The target is an E3 ubiquitin ligase complex SCF subunit from fungi.

Target sequence: MSTGQITLSTSDNETFKVEKDVANRSVLIKNMIEDLGETDHPIPLPNVSSNVLKKVLEWCEHHKKDIDPPAEENDDTRRKMTEISDWDQKFIQVDQEMLFEIILAANYLDIKPLLDVGCKTVANMIKGKQPEEIRKLFNIVNDFTPEEEAQIKKENEWAEDR

Starting binder: PPPAKKRLIRRIVRELIKLSNKGIVSGDFSEVERYIDSIEDEDLRKYFRHKHEGLLLKLFDMLKDMVSPEVIQLVKQAFFERAEVILSR

Predicted starting complex, target first:
Amino acid sequence: MSTGQITLSTSDNETFKVEKDVANRSVLIKNMIEDLGETDHPIPLPNVSSNVLKKVLEWCEHHKKDIDPPAEENDDTRRKMTEISDWDQKFIQVDQEMLFEIILAANYLDIKPLLDVGCKTVANMIKGKQPEEIRKLFNIVNDFTPEEEAQIKKENEWAEDR
Amino acid sequence: PPPAKKRLIRRIVRELIKLSNKGIVSGDFSEVERYIDSIEDEDLRKYFRHKHEGLLLKLFDMLKDMVSPEVIQLVKQAFFERAEVILSR
């Protein structure tokens, strides 16, 4: 380990040189560093494109000094007490495609606080909206046949009994 | 892509939406997973497996206690319809 920096490579073969405290926001990358030992070889991230990794690393840079608290995995009270910070709100003002890609990357990289920001953002986009409003929000094109629509509706009636 | 491949992608997306809708209600995604494994085109199979395992299941797990199943179904339908557009370019 020469300088506390590591090199990451993406699915589209771009490389990123980052400080360890930035990269350690990702549990996946942290574990890969520990498993591979001291190496200057790029750590491959085959499931993350360079454009998405740029956004994720922007978040990791801002949060590089955060300390992950011990998980209270069987208590939802922490979820209610956690808010999206002003910086995170501005960070996540992205188009819908990038939002989904950030969620996917945060899950793959095991960055739980970023995953939480992404999922809360989706929840806030859909909160209080009727299904027709959600269809418009996401530009959902319904091209199912009438028969297929009937089957979907039947299955949704089961869900409504909850 | 050729018109035949576009029709294949559209058929896969429509089937995935239907099977995912059932899985969201039941909490059992085995039909989705079996269908994905049955996709002959290796690139499409890998693409949809990655998105299902990395996004669909996580969205379900994170949202199931916050919103109704119908809302989760719509969010995932939006994802799959966008995937169809991207894959058909």

Every structure and binding effect we discuss is predicted by computer, and none has been measured at the bench.

## Variant 1: position 77

We begin in the binder's fourth helix, with Q to E at position 77. This variant is thought to be far less able to bind. The glutamine rests against target I140, whereas with glutamate there is no reliable bound structure. Placing a charge against a hydrophobic side chain may be costly. The starting design remains our parent, the best design so far.

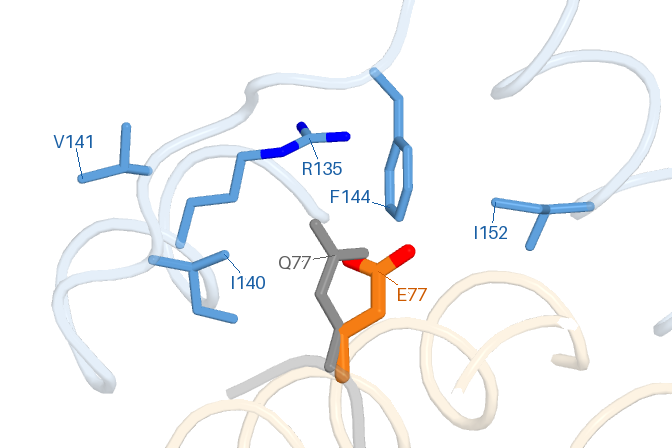
Q to E at position 77 near target I140 and V141, with the old side chain gray, the new one orange and target residues blue. Here and below, any dashes link polar atoms that lie close in one sampled model; the text goes by what most predictions agree on, which may be fewer bonds.

## Variant 2: positions 67 and 70

V to N at position 67, with E to M at position 70, is expected to weaken binding greatly. In the parent, loop residue V67 touches target I126, while E70 lies against target P131, close to the like charge of target E160. The variant cannot be placed with confidence. Perhaps losing a hydrophobic contact outweighs any relief of repulsion, but we cannot separate the two.

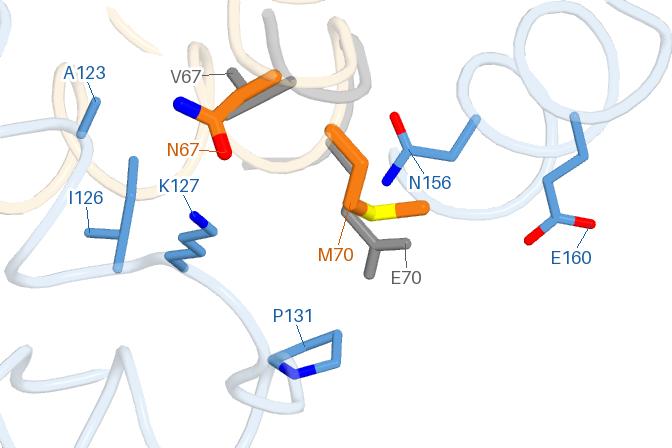
V to N at position 67 and E to M at position 70, overlaid on the parent's pose near target I126, P131 and E160.

## Variant 3: positions 75 and 78

As for V to L at position 75 with A to R at position 78, the prediction is much looser binding. Both sit in helix 4, with V75 meeting target F100, I126 and F138, and A78 meeting target F138 and I140. No dependable complex emerges. This hydrophobic patch may have little tolerance for extra bulk or charge.

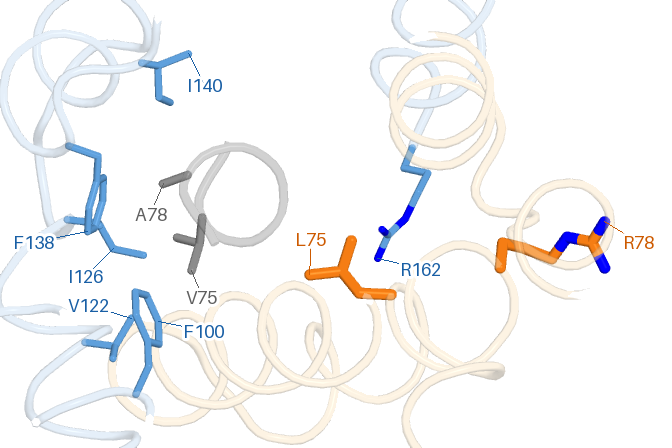
V to L at position 75 and A to R at position 78, overlaid on the parent's pose near target F100, F138 and I140.

## Variant 4: positions 51 and 54

In the calculations, K to R at position 51 with G to Y at position 54 appears to compromise binding severely. In the parent's third helix, K51 forms a salt bridge with target E101 and touches target L104, while the G54 backbone hydrogen-bonds to target N107. Arginine keeps the charge, so we might suspect crowding by the tyrosine, though we have no trustworthy structure to check.

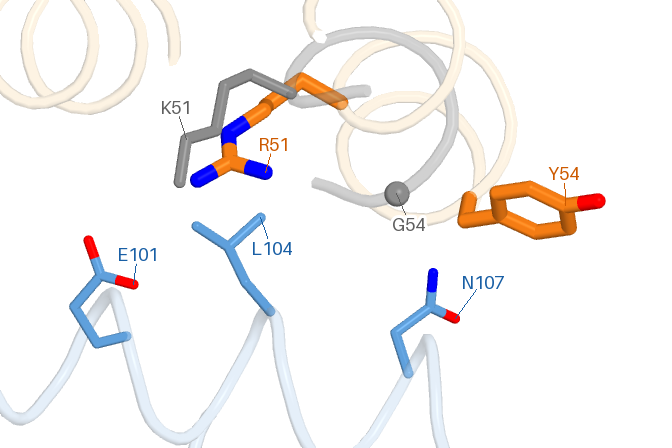
K to R at position 51 and G to Y at position 54, beside target E101, L104 and N107.

## Variant 5: positions 14 and 62

Probably, the modelling says, R to I at position 14 with M to K at position 62 leaves the binder holding far less tightly. R14, in helix 1, hydrogen-bonds to the backbone of target D143, leans on target F144 and pairs with target E148. M62, in helix 3, contacts target C119. The variant's placement is uncertain; lost polar bonds or a new charge at a nonpolar contact could each be responsible.

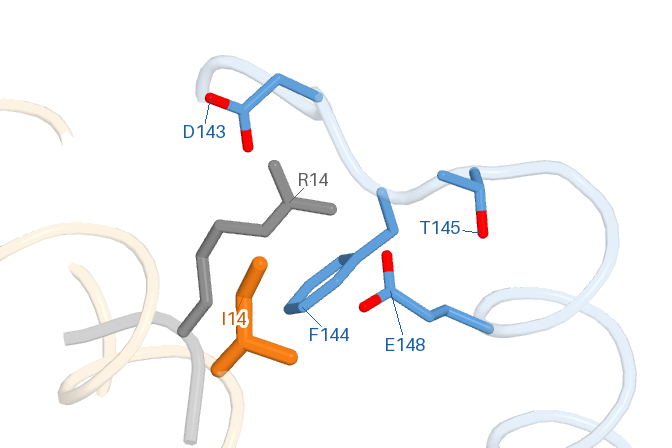
R to I at position 14, overlaid on the parent's pose near target D143, F144 and E148.

## Variant 6: position 22

If we change K to G at position 22, the binder is predicted to bind worse. This lysine only grazes target E155, and the variant has no clear bound arrangement, so contacts explain little. Glycine's flexibility may destabilize helix 1.

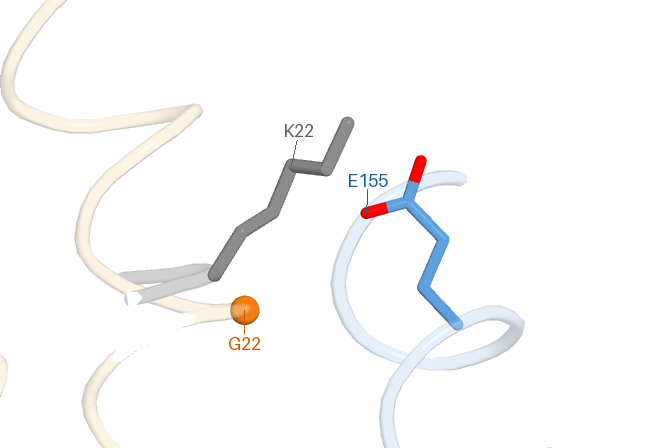
K to G at position 22, near target E155.

## Variant 7: position 63

The L to W substitution at position 63 is thought to leave the binder far better able to bind. From helix 3, leucine contacts only target A123, while tryptophan spans V122, A123 and I126. Its broad ring plausibly buries more of that hydrophobic target helix. Elsewhere, binder H50 and Q77 gain hydrogen bonds to the target backbone, although K51 loses its salt bridge. This variant becomes the parent.

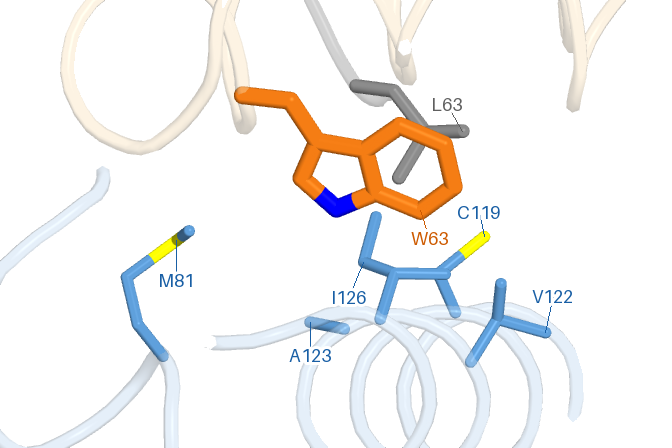
L to W at position 63, beside target V122, A123 and I126.

## Variant 8: positions 25 and 83

V to M at position 25, with A to V at position 83, is expected to improve binding. In helix 1, V25 touches target E155 and A159; methionine reaches target N156, A159 and E160. In helix 4, valine turns alanine's glancing contact with target L104 into real packing. Either could help by covering more surface, and we carry both forward.

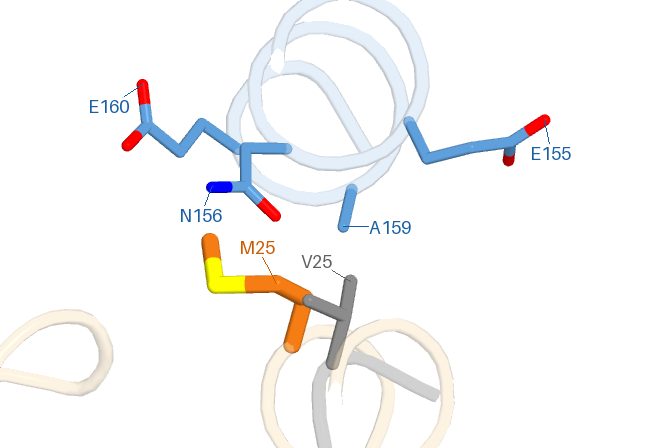
V to M at position 25, near target E155, N156, A159 and E160.

## Variant 9: positions 25 and 71

For M to K at position 25 with V to Y at position 71, the computed result is much looser binding. Lysine gives up methionine's contacts and finds no lasting partner. Tyrosine, in helix 4, keeps target P131 and I134 and hydrogen-bonds to the backbone of target K129, but loses target I126. Binder R14 also loses contacts. The new hydrogen bond apparently cannot make up for these losses, and we keep the parent.

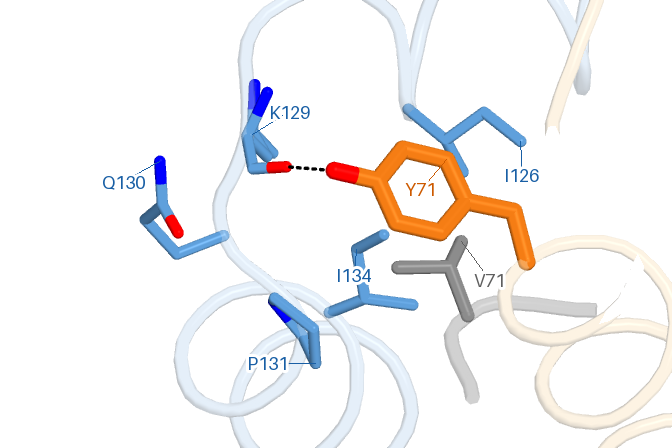
V to Y at position 71, among target I126, K129, P131 and I134.

## Variant 10: position 55

As modelled, L to Y at position 55 appears to compromise binding badly. This helix 3 leucine fits against target I103 and N107, and with tyrosine no convincing complex forms. A rigid ring with a polar tip may fit that space poorly.

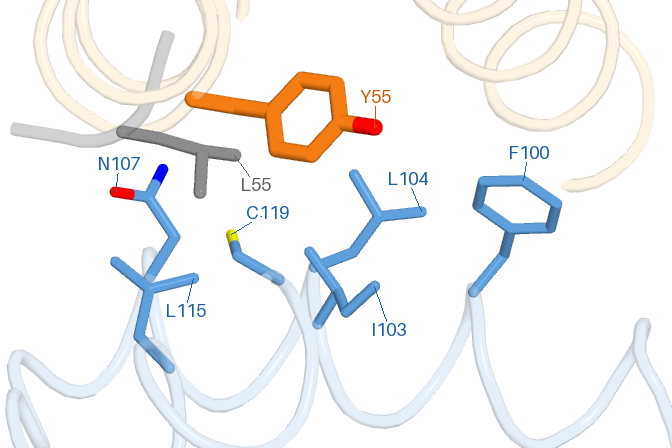
L to Y at position 55, near target F100, I103 and N107.

## Variant 11: positions 14 and 50

R to M at position 14 with H to W at position 50 probably leaves the binder holding far less tightly, by prediction. Methionine cannot reproduce R14's salt bridges to target D143 and E148. In helix 3, H50 touches target N107 and hydrogen-bonds to its backbone, an arrangement that bulkier tryptophan might disrupt. The variant's pose is unresolved, and either substitution could be at fault.

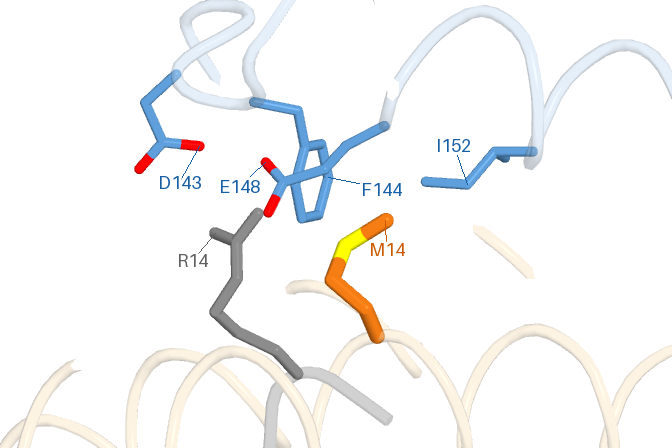
R to M at position 14, near target D143, F144 and E148.

## Variant 12: positions 25 and 51

If we change M to V at position 25 and K to L at position 51, the binder is expected to bind better. Curiously, both positions lose contact. Valine holds none of methionine's partners, and leucine only brushes target L104 and N107, where lysine packed and hydrogen-bonded, respectively. But binder Y47 and H50 now rest against target Y108, so the benefit may be indirect. It comes despite binder R14 losing its bonds to target D143. This is our new parent.

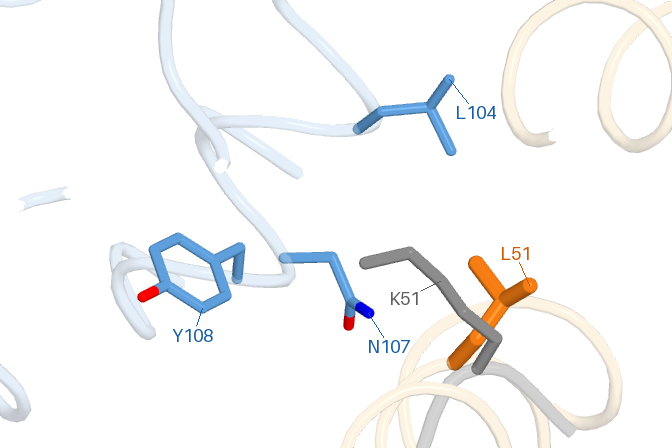
K to L at position 51, beside target L104, N107 and Y108.

## Variant 13: position 58

K to L at position 58 is thought to leave the binder about as able to bind. From helix 3, lysine lies along target L115, D116 and C119, forming a salt bridge with D116. Leucine keeps only the L115 contact, which suggests the bridge adds little overall. The parent stays.

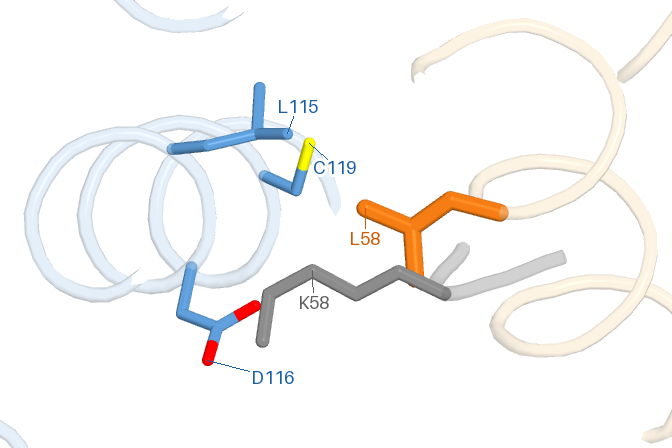
K to L at position 58, near target L115, D116 and C119.

## Variant 14: positions 55 and 67

L to N at position 55, with V to W at position 67, is expected to weaken binding. Asparagine trades packing against target I103 and N107 for hydrogen bonds to target N107 and D110. Tryptophan keeps target I126 and adds target A123. The binder shifts, and its Y47 leaves target Y108. Lost hydrophobic packing or added bulk could explain the result, and neither substitution is kept.

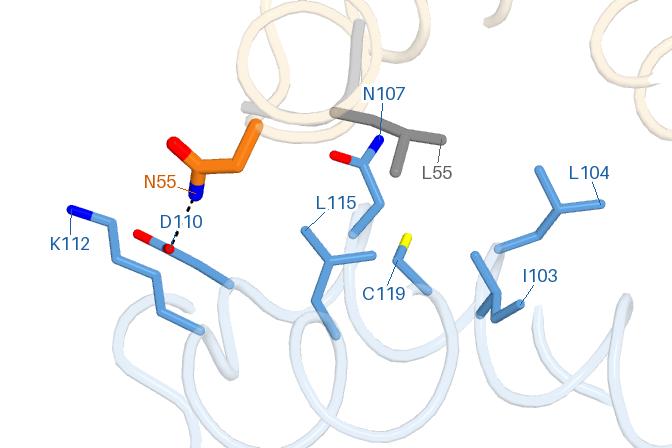
L to N at position 55, near target I103, N107 and D110.

## Variant 15: positions 14 and 63

In the calculations, R to K at position 14 with W to F at position 63 appears roughly neutral. Arginine rests on target F144, whereas lysine only skims target D143 and F144. Phenylalanine preserves tryptophan's contacts with target V122, A123 and I126, so a smaller aromatic ring may suffice. We retain the parent.

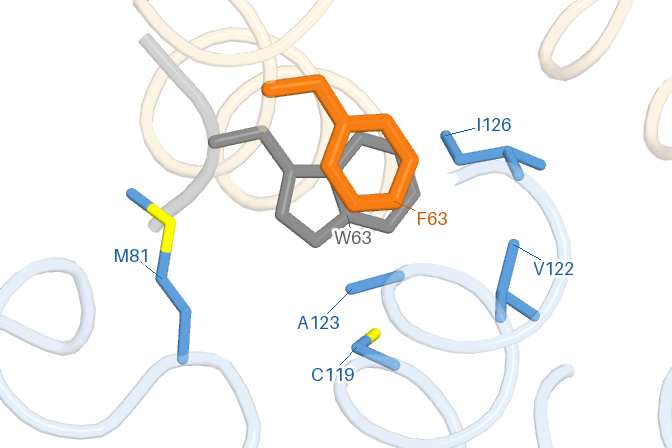
W to F at position 63, beside target V122, A123 and I126.

## What this target wants

The best design is variant 12, predicted to bind far better than the start. It carries K to L at position 51, L to W at position 63 and A to V at position 83.

Final binder: PPPAKKRLIRRIVRELIKLSNKGIVSGDFSEVERYIDSIEDEDLRKYFRHLHEGLLLKLFDMWKDMVSPEVIQLVKQAFFERVEVILSR

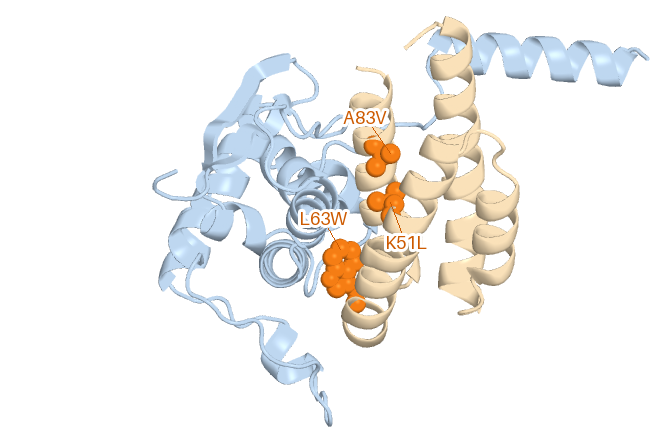
The final complex, with the target pale blue, the binder pale orange and side chains that differ from the start as orange spheres.

So what should we take away? The predictions favor a largely hydrophobic face on binder helices 3 and 4. The clearest evidence is for an aromatic ring at position 63, against target V122, A123 and I126. Around it, they favor leucine at 55 and compact nonpolar side chains at 67, 71, 75 and 78, with binder L74 and F79 extending the packing. Leucine at 51 and valine at 83, near target L104, belong to favorable pairs, though like most of these positions neither was tested alone.

At the edges, binder Y47 and H50 meet target Y108, and binder R82 and R89 pair with target E101. Some salt bridges look dispensable, including the one from binder K58. Finally, the predictions argue against glutamate at 77, glycine at 22 and tyrosine at 55, and, more tentatively, against bringing charge or polarity into the hydrophobic contacts at 62, 67 and 78.